A lysine on a helix of the target, the PurS subunit of phosphoribosylformylglycinamidine synthase from Alphaproteobacteria, meets an aspartate, a tryptophan and a leucine of the starting antibody Fv. Nearby, the heavy chain's CDR-H3 loop hydrogen-bonds along a target strand. All structures and outcomes here are a model's predictions, unverified by experiment.

Target sequence: MNYKIEICVKLKNDVLDPQGKAIQKAAYSMGLKNISEINQGKFFEIVIRNANNLDKAKKLASELADKLLVNKIIENYEIASVKKI

Starting design: VH: EVQLVESGGGLVQPGGSLRLSCVASGLSLEDAAASWVRQAPGKGLEWVSAIRAYRDSTYYSDSVKGRFTISRDSSMNTLYLQMDSLRVEDTAVYFCARFGWEETEDELTLIRGFAYWGQGTLVTVSS VL: QSVVTQPPSVSAAPGQKVTISCSGGSFNIGRNYVSWYQQLPGTAPKLLIYDNNKRPSGIPDRFSGSKSGTSATLDITGLQTGDEADYYCGTYDSSTDGWVFGGGTKLTVL

Co-folded model of the target and the binder:
């Protein structure tokens, strides 16, 4: 069975986000002066084929995130959903 | 079905140590955030410590940093709280709590809140 | 004293509506999901609302949540005497990397 998995990845709170700061500065320059902060992250939609069930698909997604999607020094991740497709 | 059972509470003198355990059944403690939450007699809920899903990243309230250590043993499906240098103000009921999953036939969705709670274990710190 | 505040008490008659507020800041309620908990006397807390406005299975729809800016609210309609309890909001605080509960609100059903 095939599953779609949503994974959110964000920088740890104590890690600098220079791209978010650059976007905030650009927004301020465009006149959007009430935006005090912009922080960005990564979002992954993953299709897993031939998993046995929702829990197995979730476990495979966590292994993928740990090994490839997430820099464990500077980032945290969260599996938000697992959906049979 | 799903059950969280705390143990290890008791009477201890200031400066002493206790180790709390929370044994889970019907769910894994690895796949969602798990936490200790305490409630002093007649007071509100106070978050104490948490451990992230899938990782050994740990978090502590300022009131317990350096004195308490949270850990998880996935093979025993057990959450621990090692409490050292105990103070009178640590007197409380200590709950084990964790995030949950909404499940339908075709979907799991993370619940970003403490969906499961134990009944608590009392820690009394008194001379 | 919590950085997330709630009124210490609220009251209303059976059948009426009550609103419980939860006020915080940009590093907690402002950027993180809010959850709500009911604690009946002598029991463990029970999750009522998660992700600001979602009900877990088994929670009746007379409980609803919302969030705007750095504030959240829990609405309870059709009040019953069994709703008399303490209510807490909770959220993650990005500035401390920790969880925080509101100070709690005692609901009295008159």
């Amino acid at each position: 069975m095939n599953y779609k998995i949503e994974i959110c990845v964000k920088l740890k709170n104590d890690v600098l986000d220079p791209q978010g700061k650059a976007i905030q500065k650009a927004a301020y320059s465009m006149g959007l002066k009430n935006i005090s902060e912009i922080n960005q992250g990564k979002f992954f939609e993953i299709v897993i084929r031939n998993a046995n069930n929702l829990d197995k698909a979730k476990k495979l997604a966590s292994e993928l995130a740990d090994k490839l999607l997430v820099n464990k020094i500077i980032e945290n991740y969260e599996i938000a959903s697992v959906k049979k497709i | 079905e799903v059950q969280l059972v705390e143990s290890g509470g008791g009477l201890v003198q200031p400066g002493g140590s206790l180790r709390l355990s929370c044994v889970a059944s019907g769910l894994s403690l690895e796949d969602a955030a798990a936490s200790w939450v305490r409630q002093a007699p007649g007071k509100g809920l106070e978050w104490v410590s948490a451990i992230r899903a899938y990782r050994d990243s740990t978090y502590y309230s300022d009131s317990v940093k350096g004195r308490f250590t949270i850990s998880r043993d996935s093979s025993m499906n057990t959450l621990y709280l090692q409490m050292d240098s105990l103070r009178v103000e640590d007197t409380a009921v200590y709950f084990c709590a964790r995030f949950g999953w909404e499940e339908t036939e075709d979907e799991l969705t993370l619940i970003r809140g403490f969906a499961y709670w134990g009944q608590g274990t009392l820690v009394t710190v008194s001379s | 004293q919590s950085v997330v505040t709630q009124p210490p008490s609220v009251s209303a008659a059976p059948g009426q509506k009550v609103t419980i507020s939860c006020s915080g800041g940009s590093f907690n309620i402002g950027r993180n999901y809010v959850s709500w908990y009911q604690q009946l006397p002598g029991t463990a807390p029970k999750l009522l609302i998660y992700d600001n406005n979602k009900r877990p299975s088994g929670i009746p729809d007379r409980f609803s949540g919302s969030k705007s800016g750095t504030s959240a609210t829990l609405d309870i309609t059709g009040l019953q005497t069994g709703d008399e309890a303490d209510y807490y909001c909770g959220t993650y605080d990005s500035s401390t990397d920790g969880w925080v509960f509101g100070g709690g609100t005692k609901l009295t059903v008159l």

Numbering is sequential along each chain. Residues marked heavy or light are the binder's; all others are the target's. The starting design is the first lead.

Problem. In CDR-L1, light F27 grazes E37, and light R31 forms a salt bridge with it. Is it correct to say that light F27N/R31Y is predicted to outperform the current lead?

Solution. Incorrect; predicted performance is on par, and the lead stays. Neither new residue holds a steady contact, while heavy S57 gains a hydrogen bond to N76. The bridge to E37 appears dispensable.

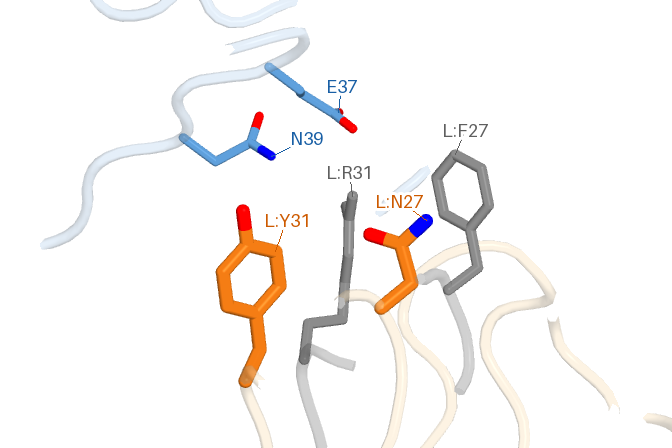
Light F27N/R31Y near target E37 and N39, with old side chains gray, new ones orange and target residues blue. The close-ups each come from a single predicted structure, whose polar contacts are dashed; the text follows the consensus of the predictions, so the two can differ.

Problem. Heavy Y54 in CDR-H2 packs against S62, Y77 and I79, and heavy R112 in CDR-H3 pairs with E78. Would you keep heavy Y54T/R112I or drop it?

Solution. Drop it; predicted binding suffers. The model cannot place this variant reliably, so its contacts are unknown. Losing the ring, the charge pair or both could be responsible.

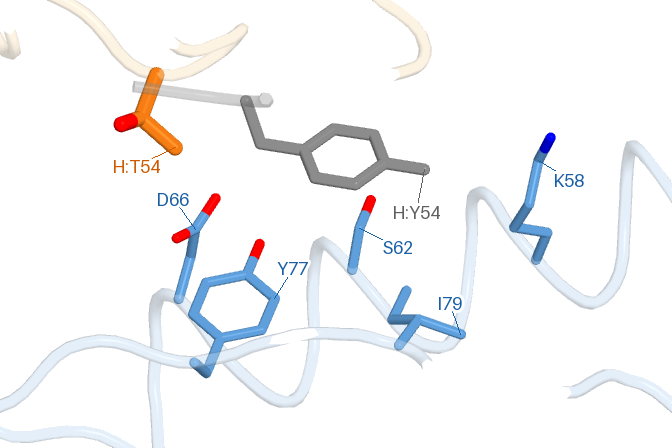
Heavy Y54T, laid onto the earlier design's pose, near target K58, S62, D66, Y77 and I79.

Problem. Heavy L108 in CDR-H3 lies against L54 and K58, with a backbone hydrogen bond to V82. Does heavy L108W compromise predicted binding?

Solution. No, it is a large improvement and becomes the lead. The tryptophan keeps the backbone bond and covers L54, V82 and K84. Its broad ring probably fills this largely nonpolar patch better. Elsewhere, heavy E30 gains a salt bridge to K59, heavy D31 approaches the like-charged D55, heavy Y54 leaves Y77, and heavy E107 loosens from K83.

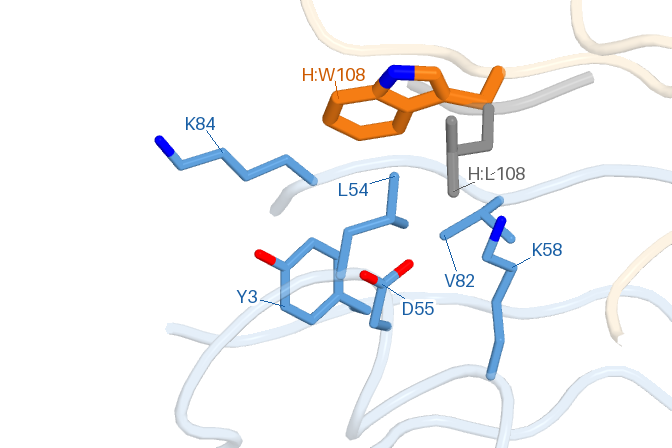
Heavy L108W among target Y3, L54, D55, K58, V82 and K84.

Problem. In the current lead, heavy R55 in CDR-H2 rests on Y77 and hydrogen-bonds to N76 and the backbones of K72 and E75. Is heavy R55Q better, worse or the same for predicted binding?

Solution. Better, and it is carried forward. Glutamine still rests on Y77 and now bonds to that residue's backbone. A shorter, neutral amide may fit the strand edge well while avoiding positive charge near K72.

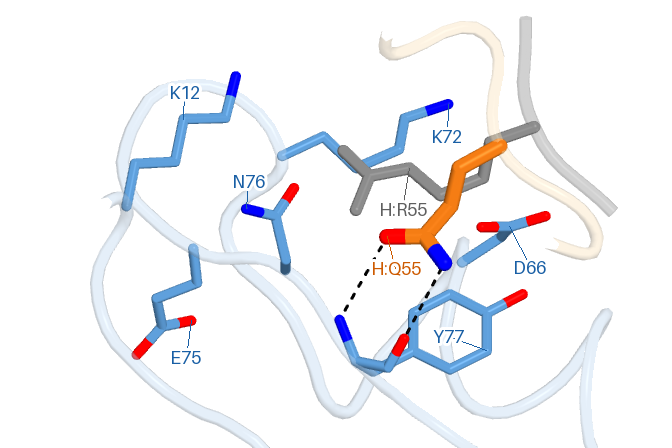
Heavy R55Q with target K12, D66, K72, E75, N76 and Y77.

Problem. Heavy R52 in CDR-H2 packs against N76. If heavy R52L went into the binder, would the modelled complex be more or less stable?

Solution. Much less stable, so the arginine stays. Leucine still touches N76, though heavy W108 loses a contact it makes with Y3 in the current lead. These contacts hardly explain so large a loss; the polar N76 may prefer a hydrogen-bonding neighbor.

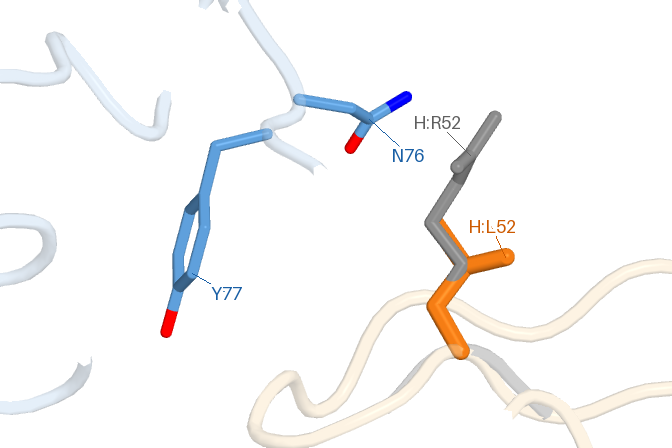
Heavy R52L beside target N76 and Y77.

Problem. Heavy L110 in CDR-H3 sits on E78 and A80, bonding backbone to backbone with A80. Is it correct to say that heavy L110W is predicted to beat the current lead?

Solution. Incorrect; it underperforms badly and is discarded. No trustworthy pose emerges, so the cause is uncertain. Tryptophan may be too bulky where the two backbones run close together.

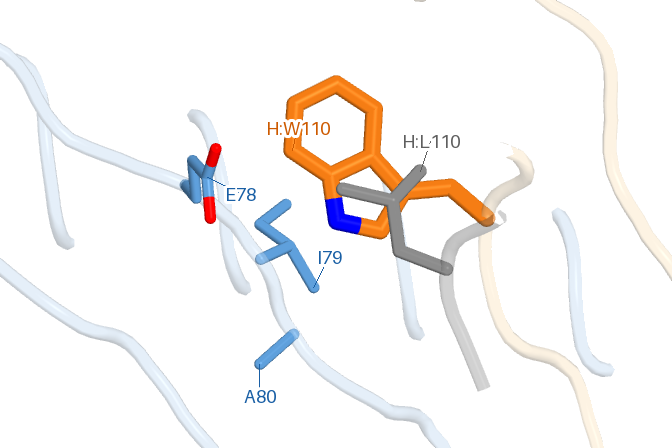
Heavy L110W near target E78, I79 and A80.

Problem. Heavy E30 in CDR-H1 pairs with K59, and heavy Y54 now lies across K58, K59, S62 and I79. Would you keep heavy E30D/Y54D or drop it?

Solution. Drop it; predicted binding suffers greatly. Heavy D30 has no steady partner, and heavy D54 packs only against Y77. Heavy Q55 loses its hold on Y77, and heavy W101 loses A80. Shorter reach and a missing ring are both plausible causes.

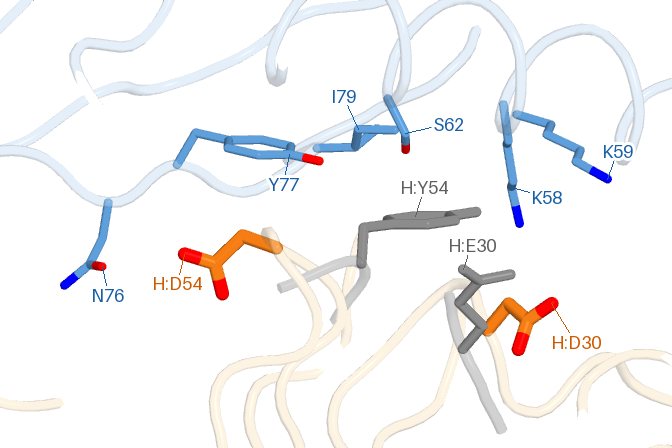
Heavy E30D/Y54D with target K58, K59, S62, N76, Y77 and I79.

Problem. Light Y92 in CDR-L3 only brushes N13. Does light Y92F compromise predicted binding?

Solution. No, it roughly matches the current lead, which stays. Phenylalanine brushes N13 too, so the hydroxyl seems to contribute little.

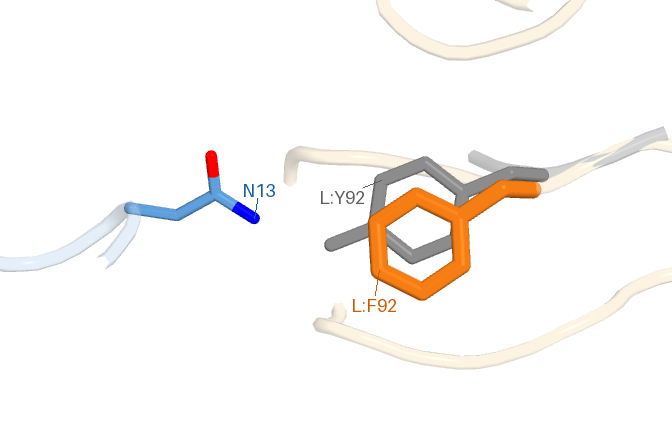
Light Y92F beside target N13.

Problem. Heavy D31 in CDR-H1 forms a salt bridge with K58 while sitting near D55, and heavy Q55 bonds to the Y77 backbone. Is heavy D31W/Q55M better, worse or the same for predicted binding?

Solution. Far worse, and it is set aside. The tryptophan lies on D55, K58 and K59, and the methionine on K72 and Y77. Heavy Y54 regains Y77, while heavy W108 loses Y3. The added packing apparently cannot replace the salt bridge and hydrogen bond, though their separate costs are unknown.

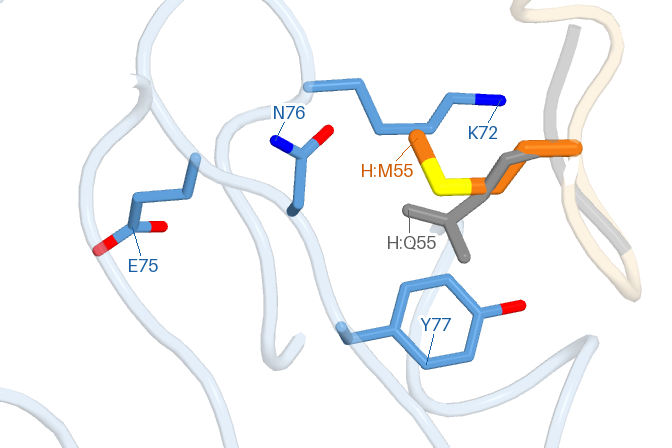
Heavy Q55M near target K72, E75, N76 and Y77.

Problem. Heavy W108 covers Y3, L54, V82 and K84, and light R31 pairs with E37. With heavy W108N and light R31S, would the modelled complex be more or less stable?

Solution. Much less stable; the lead is unchanged. Asparagine keeps only the backbone bond to V82, and serine makes no lasting contact. Since the E37 bridge was lost earlier without evident cost, the missing tryptophan is the likelier cause.

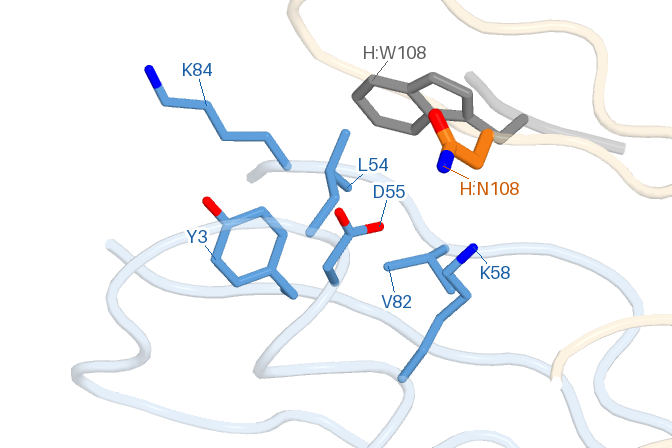
Heavy W108N among target Y3, L54, D55, K58, V82 and K84.

Problem. Heavy D56 in CDR-H2 has no steady target contact, while heavy W108 fills the patch around L54 and V82. Is it correct to say that heavy D56G/W108E is predicted to outperform the current lead?

Solution. Incorrect; it falls far short and is dropped. Glycine makes no steady contact either. Glutamate keeps the backbone bond, touches L54 and pairs with K58, but lies near the like-charged D55. Heavy Q55 also loses its bond to Y77. A charge pair seems a poor substitute for the ring, although glycine may also unsettle CDR-H2.

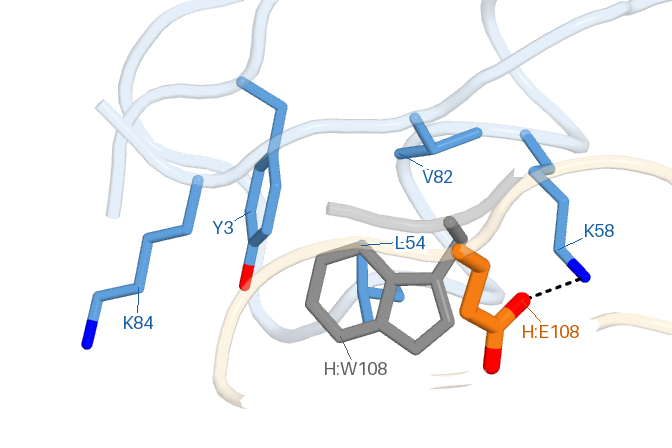
Heavy W108E with target Y3, L54, K58, V82 and K84.

Problem. Heavy Y54 spans K58, K59, S62 and I79. Would you keep heavy Y54G or drop it?

Solution. Drop it; predicted binding falls sharply. Glycine merely skims S62, D66 and Y77, and new hydrogen bonds elsewhere to N76 and N13 do not compensate. This lone mutation shows that the tyrosine matters in the model, probably because its ring bridges helix and strand.

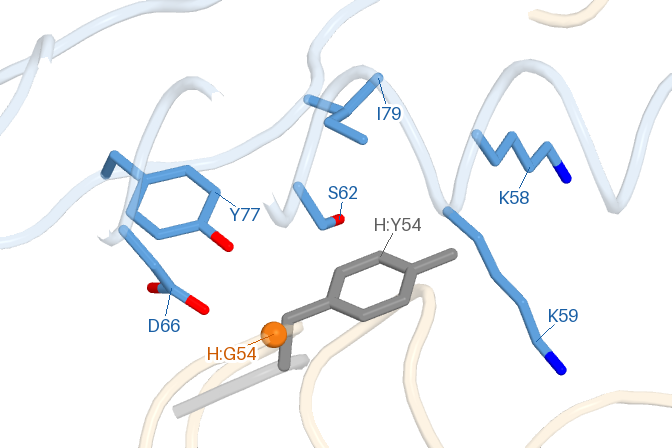
Heavy Y54G near target K58, K59, S62, D66, Y77 and I79.

Problem. Heavy S57 in CDR-H2 grazes N76, and heavy G113 in CDR-H3 has no steady target contact. Does heavy S57D/G113A compromise predicted binding?

Solution. No, it is an improvement, and both mutations join the lead. Aspartate forms a salt bridge with K12 and a hydrogen bond with N76. Alanine has no steady contact but might stiffen its loop, so neither gets sole credit.

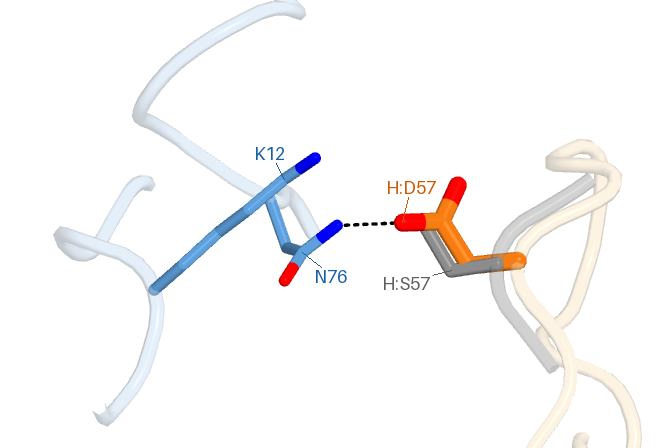
Heavy S57D with target K12 and N76.

Problem. In CDR-H3, heavy D106 packs against K84 and bonds to it backbone to backbone, while heavy E107 brushes V82 and K83. Is heavy D106W/E107V better, worse or the same for predicted binding?

Solution. About the same, so the current lead stays. Tryptophan preserves both K84 contacts, and valine rests on K83. The backbone bond probably matters more here than the side chains.

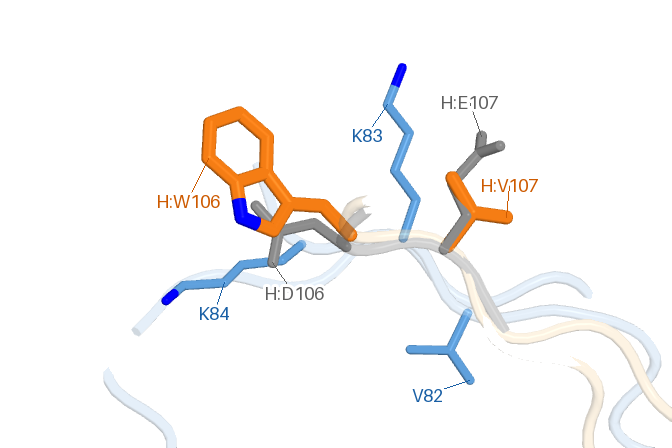
Heavy D106W/E107V along target V82, K83 and K84.

Problem. Heavy S28 in CDR-H1 has no steady partner, and heavy T109 in CDR-H3 skims A80 and S81. With heavy S28T/T109R, would the modelled complex be more or less stable?

Solution. More stable, and both are carried forward. Threonine hydrogen-bonds to D55, and arginine packs against S81. Either new contact could account for the gain.

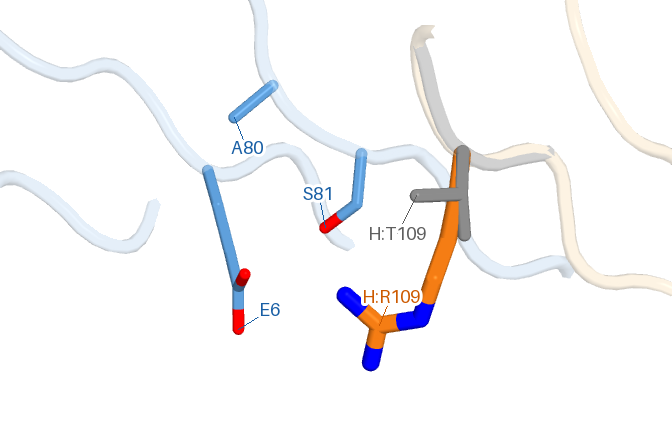
Heavy T109R near target E6, A80 and S81.

The best design overall carries heavy S28T/R55Q/S57D/L108W/T109R/G113A, with the light chain unchanged. It is predicted to bind far better than the start, and its interface is modelled with confidence.

Final design: VH: EVQLVESGGGLVQPGGSLRLSCVASGLTLEDAAASWVRQAPGKGLEWVSAIRAYQDDTYYSDSVKGRFTISRDSSMNTLYLQMDSLRVEDTAVYFCARFGWEETEDEWRLIRAFAYWGQGTLVTVSS VL: QSVVTQPPSVSAAPGQKVTISCSGGSFNIGRNYVSWYQQLPGTAPKLLIYDNNKRPSGIPDRFSGSKSGTSATLDITGLQTGDEADYYCGTYDSSTDGWVFGGGTKLTVL

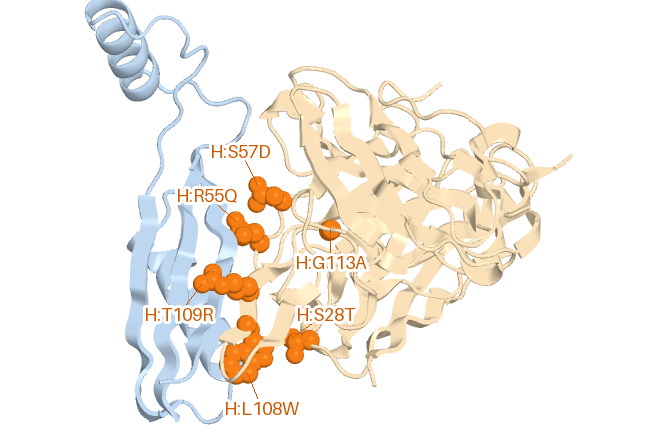
The whole final complex, with the target pale blue, the binder pale orange and side chains that differ from the start as orange spheres.

The predictions favor a CDR-H3 that pairs its backbone with A80, V82 and K84, plus two aromatic anchors: tryptophan at heavy 108 over L54 and V82, and tyrosine at heavy 54 between the helix and I79. Around N76 and Y77 they favor polar side chains, with arginine at heavy 52 and glutamine at heavy 55.

With less certainty, because these positions changed only in pairs, they favor acids at heavy 30, 31 and 57 facing K59, K58 and K12, threonine at heavy 28, alanine at heavy 113, and arginines at heavy 109 and 112. Heavy 106 and 107 and light 27, 31 and 92 appear tolerant. The changes to avoid are small or acidic replacements for either anchor, leucine at heavy 52, and tryptophan in place of heavy L110.